# Mutating a nanobody against peptidyl-prolyl cis-trans isomerase C

Target, peptidyl-prolyl cis-trans isomerase C: MKAQARHILVKTSEEAEQLKQRIAKGEAFDVLAKKYSTCPSGKRGGDLGEVRPGQMVGAIDAVIFKKPLRVVHGPIKSKFGYHLVQVFYRD

Starting nanobody, numbered sequentially: EVQLVESGGGLVQPGGSLRLSCAASGFTVSDYTMGWFRQAPGQEREFVALIDNGDGSTDYSDSARGRFTISRDNAKNTVYLQMNSLKPEDTGVYFCAAAEPIYSLLVNGVDYWGQGTQVTVSS

Every structure and effect here is a computer prediction, with nothing measured in a lab.

## CDR1 and the front of CDR3

Step 1. Binder D31 grazes target T38, P40 and K43, while binder Y32 rests against P40. Is the target predicted to be bound less tightly after D31->I + Y32->R?

Result: Yes, far less tightly, so the starting design remains the incumbent. No reliable pose emerges. Arginine may suit the target's proline less well than an aromatic ring does, but neither mutation is tested alone.

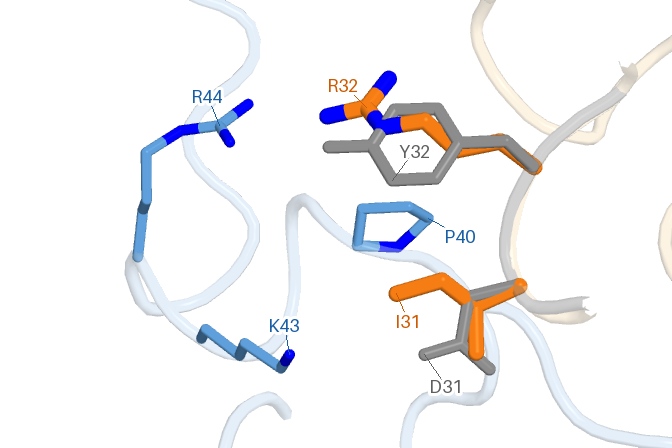
D31->I + Y32->R laid onto the earlier pose near target P40, K43 and R44, with old side chains gray, new ones orange and target residues blue. Dashes in these pictures mark polar contacts in a single prediction; the text follows the consensus of the predictions, so the two can differ.

Step 2. Binder D31 skims the interface, and P101 nestles against target C39, P40 and F80. What is the predicted verdict on D31->F + P101->L?

Result: Highly detrimental, with no dependable placement. Proline restricts the backbone, so leucine could loosen CDR3, though the added phenylalanine may also matter.

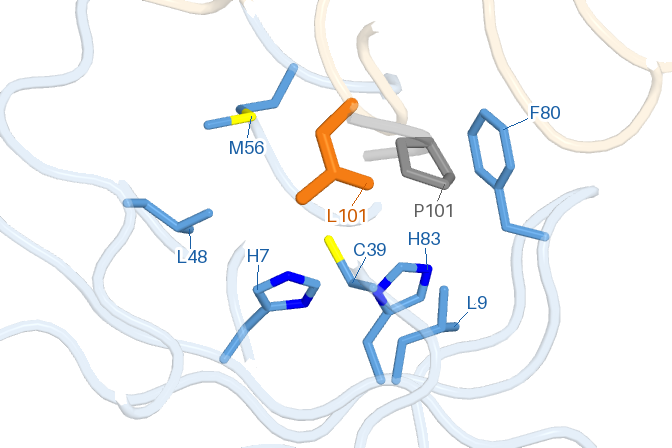
P101->L among target L9, C39 and F80.

Step 3. Binder Y32 touches target P40. Binder I102 sits among target H7, L48, M56 and H83, and shares a backbone hydrogen bond with V57. Would Y32->R + I102->T help or hurt the modelled interaction?

Result: Hurt, badly, leaving the pose uncertain. Smaller, polar threonine probably fills the pocket poorly, although Y32->R could share the blame.

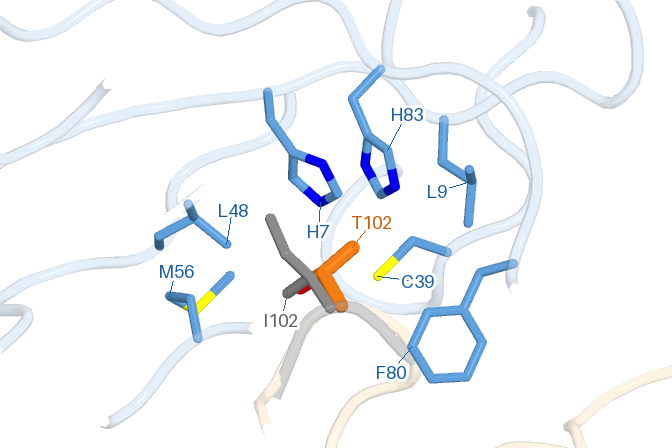
I102->T among target H7, L48, M56 and H83.

Step 4. Binder T33 brushes target F80, and binder Y103 lies against target M56. May I ask whether T33->I + Y103->I is bad news for predicted binding?

Result: Yes, very bad news, and no convincing complex forms. Branched isoleucine may cover the methionine less well than a flat ring, but the two mutations cannot be separated.

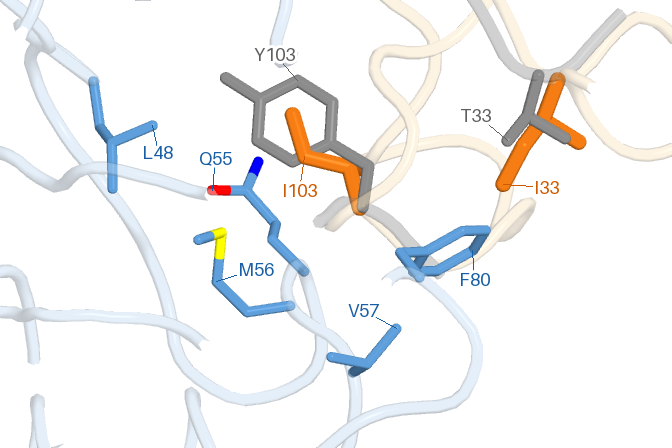
T33->I + Y103->I with target Q55, M56 and F80.

## CDR2 and the target's loops

Step 5. Binder N53 lightly touches target T38 and F80, as binder V107 does target G54 and Q55. Does N53->P + V107->E raise, lower or preserve predicted binding?

Result: It raises it, and this variant becomes the incumbent. Binder P53 now packs against target F80, binder D52 gives up that contact, and E107 only grazes target G54. Proline's nonpolar ring plausibly suits the aromatic surface, though the gain belongs to the pair.

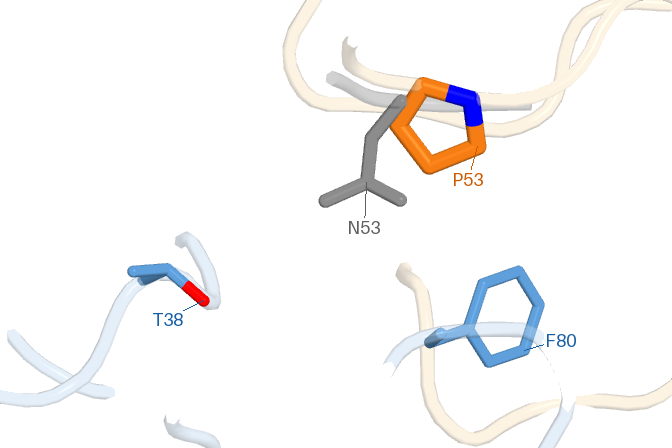
N53->P beside target T38 and F80.

Step 6. Binder S104 touches target V57 and forms a backbone hydrogen bond with Q55. Going by the predictions, should I prioritize S104->R?

Result: No, predicted binding falls steeply. R104 keeps the backbone bond and adds a hydrogen bond to target G54, but leaves V57. Binder D31, D52 and P101 lose their packing against target P40, K79 and L9 respectively, while binder D111 gains a salt bridge to target R44. The long arginine seems to shift the wider fit, at a cost the new bonds do not repay.

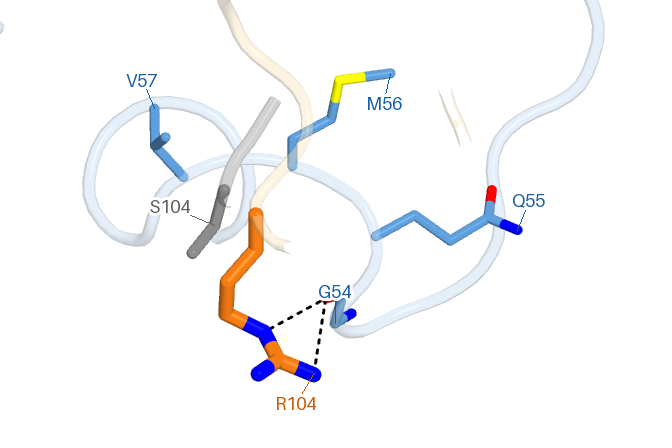
S104->R beside target G54, Q55 and V57.

## The pocket and its rim

Step 7. Binder I102 fills the pocket of target H7, L48, M56, I60 and H83, while binder V110 has no steady contact. Is the target predicted to be bound less tightly after I102->G + V110->R?

Result: Yes, less tightly. G102 keeps the backbone bond to target V57 but loses the pocket contacts. R110 hydrogen-bonds to the backbone of target L48, which binder Y103 now touches, but also approaches target R44. The empty pocket and the neighbouring positive charges are both plausible costs.

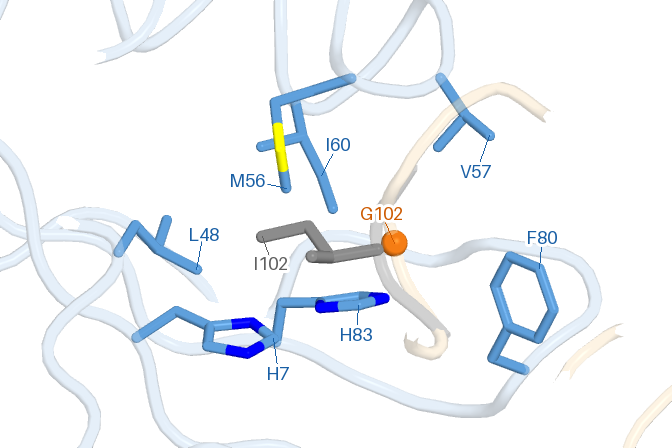
I102->G among target H7, L48, M56, I60 and H83.

Step 8. Binder E100 touches target P40 and forms a salt bridge with R44, while binder Y103 covers target Q55 and M56. What is the predicted verdict on E100->Y + Y103->N?

Result: Strongly detrimental, with no trustworthy pose. Removing a charge pair and a broad aromatic contact together is the likely reason.

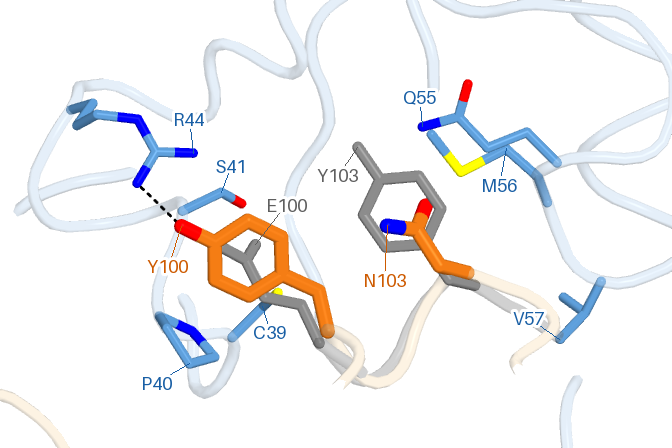
E100->Y + Y103->N with target P40, R44, Q55 and M56.

Step 9. Binder Y103 leans on target Q55 and M56, and binder G109 just reaches Q55. Would Y103->I + G109->L help or hurt the modelled interaction?

Result: Hurt, severely, and the binder has no clear placement. A second loss involving Y103->I casts suspicion on that mutation, though leucine might also crowd target Q55.

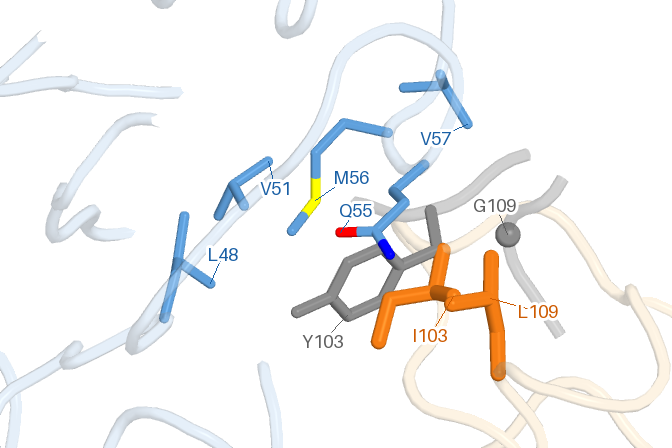
Y103->I + G109->L near target V51, Q55 and M56.

Step 10. Binder Y103 and S104 together line target Q55, M56 and V57. Is Y103->W + S104->R bad news for predicted binding?

Result: Yes, very bad news, with the pose unresolved. S104->R causes a large loss alone, so this says little about tryptophan.

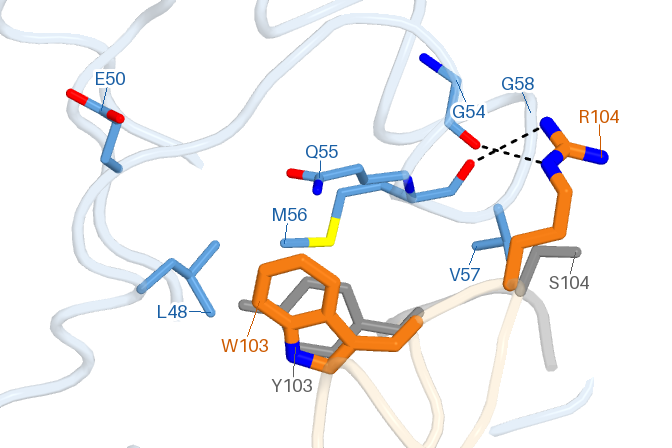
Y103->W + S104->R along target Q55, M56 and V57.

Step 11. Binder D52 forms a salt bridge with target K79, and binder I102 occupies the pocket. Does D52->Y + I102->G raise, lower or preserve predicted binding?

Result: It lowers it sharply, leaving no credible pose. The loss exceeds that in step 7, which shares I102->G. Either replacing D52 adds harm, or V110->R offers some compensation there.

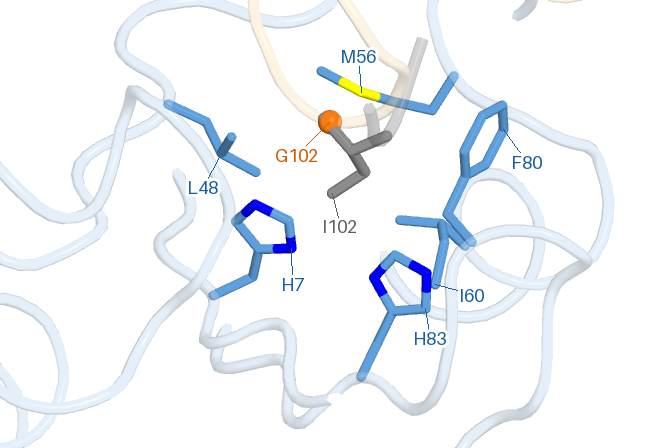
I102->G surrounded by target H7, L48, M56, I60 and H83.

## CDR3 and its neighbouring loops

Step 12. Binder S104 touches target V57 and bonds to the backbone of Q55, which binder G109 only brushes. Going by the predictions, should I prioritize S104->D + G109->A?

Result: Yes, predicted binding rises, and both mutations join the incumbent. D104 keeps serine's contacts, while A109 now packs against target Q55. The added methyl may fill a small gap, though the aspartate could contribute too.

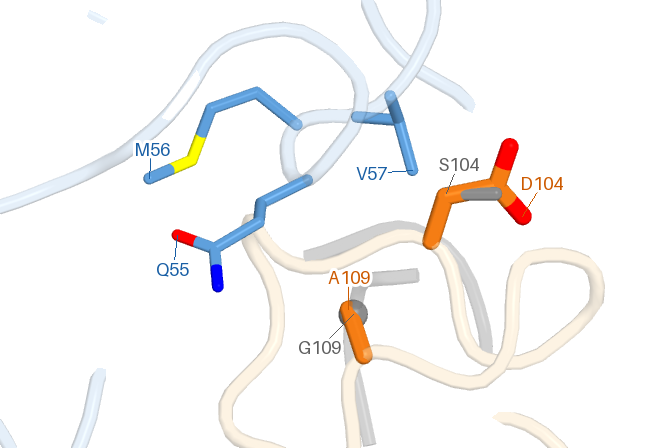
S104->D + G109->A beside target Q55, M56 and V57.

Step 13. Binder P101 fits against target L9, C39, P40 and F80, while binder E107 skims target G54. Is the target predicted to be bound less tightly after P101->V + E107->S?

Result: Yes, much less tightly, with no settled pose. As in step 2, losing the closely packed proline is the likelier cause, though it is not isolated.

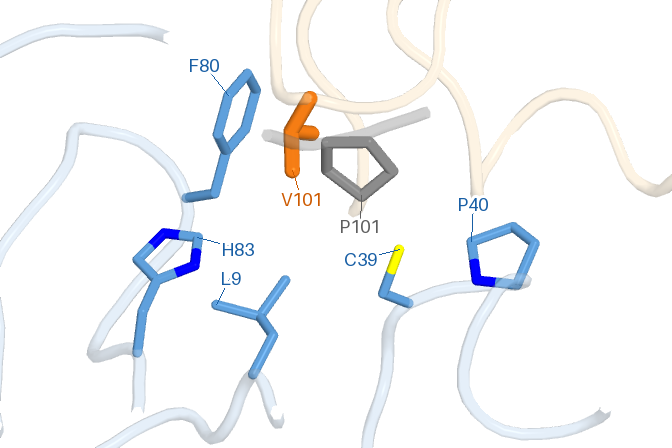
P101->V laid onto the earlier pose near target L9, C39, P40 and F80.

Step 14. Binder D31 rests on target P40, while binder D104 bonds to target Q55 and touches V57. What is the predicted verdict on D31->I + D104->Y?

Result: Very detrimental, and the complex cannot be placed reliably. Tyrosine, like arginine, may be too large for position 104, but D31->I also appears in the losing pair of step 1.

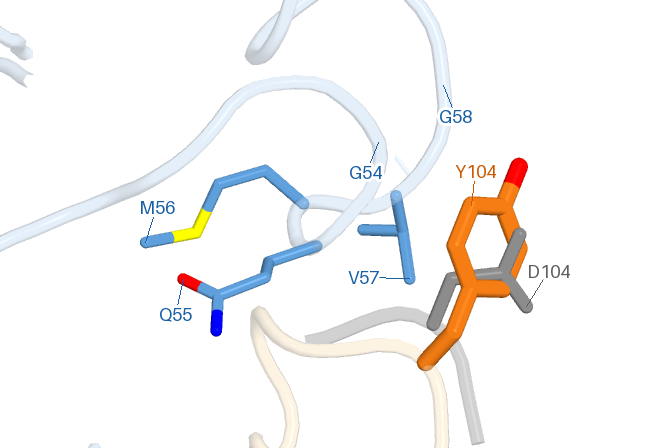
D104->Y beside target G54, Q55 and V57.

Step 15. Binder E100 touches target C39, P40 and S41 and pairs with R44, while binder I102 fills the pocket. Would E100->T + I102->Q help or hurt the modelled interaction?

Result: Hurt, greatly, with no dependable pose. Threonine cannot make the salt bridge, and glutamine's amide probably suits the largely nonpolar pocket poorly.

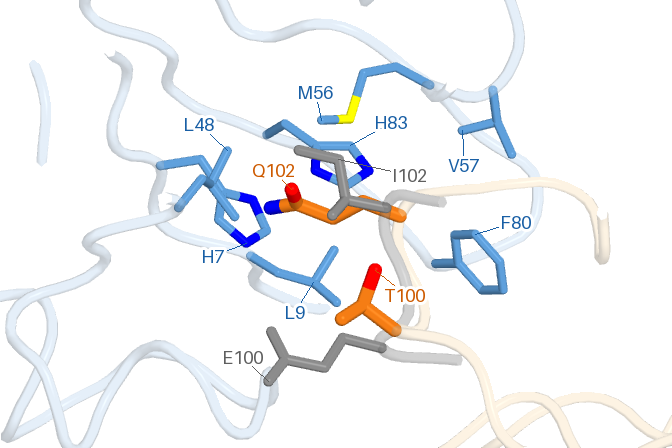
E100->T + I102->Q laid onto the earlier pose near target H7, L48, M56 and H83.

Step 16. Binder L105 has no lasting contact with the target. May I ask whether L105->F is bad news for predicted binding?

Result: No, it is good news, and F105 enters the incumbent. It has no steady target contact either, but binder N108 gains a backbone hydrogen bond to target Q55. Direct contacts do not explain the gain; the ring may act by adjusting the loop's shape.

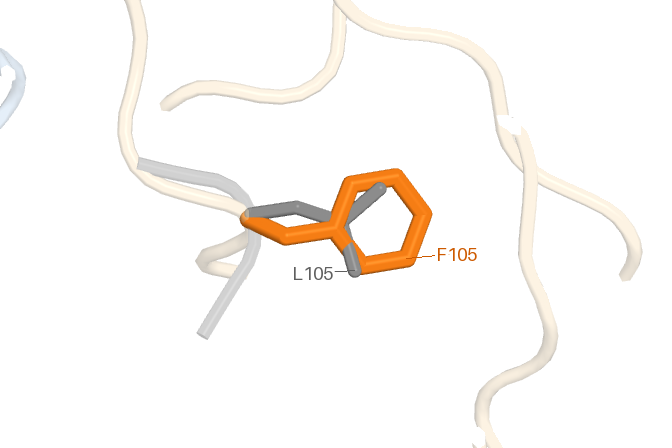
L105->F, with no target residue close enough to be drawn.

Step 17. Binder P53 sits against target F80, and binder Y103 against target Q55 and M56. Does P53->G + Y103->F raise, lower or preserve predicted binding?

Result: It lowers it greatly, and the pose is uncertain. Glycine may loosen CDR2 and forfeit its packing, or tyrosine's hydroxyl may matter in a way the contacts do not show.

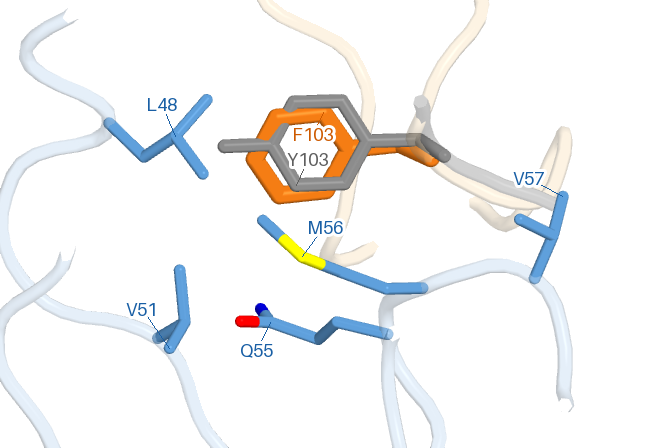
Y103->F near target Q55, M56 and V57.

## The whole interface

The best design carries N53->P + S104->D + L105->F + V107->E + G109->A. It is predicted to bind far better than the start, with a confidently modelled interface.

Final sequence: EVQLVESGGGLVQPGGSLRLSCAASGFTVSDYTMGWFRQAPGQEREFVALIDPGDGSTDYSDSARGRFTISRDNAKNTVYLQMNSLKPEDTGVYFCAAAEPIYDFLENAVDYWGQGTQVTVSS

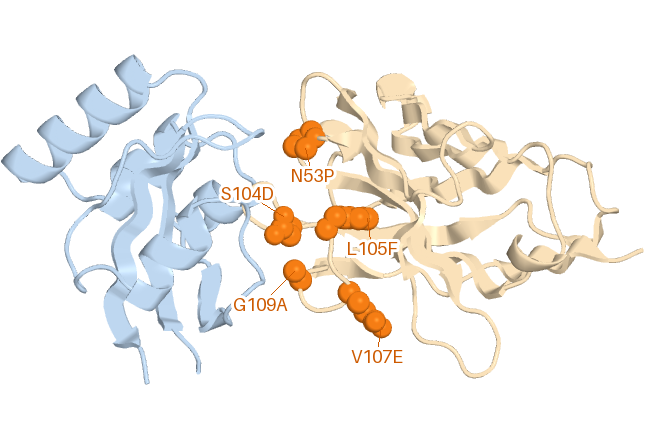
The final complex, with the target pale blue, the binder pale orange and side chains that differ from the start as orange spheres.

The predictions favor a binder whose CDR3 carries the interface. Acidic E100 pairs with target R44, and rigid P101 meets target L9, C39, P40 and F80. Hydrophobic I102 fills the pocket, and Y103 covers target Q55 and M56. The backbones of binder positions 102 and 104 hydrogen-bond to target V57 and Q55.

Around this core, they favor binder D31 and Y32 against target P40, acidic D52 by target K79, and proline at 53 against target F80. Compact aspartate at 104 and alanine at 109 suit the Q55 region. Phenylalanine at 105 appears to help indirectly, while the role of E107 is unclear.

The predictions argue against emptying the pocket or making its occupant polar, replacing P101 or Y103, removing the salt bridges, and putting a bulky residue at 104. Most of these lessons rest on paired mutations, since only S104->R and L105->F are tested alone.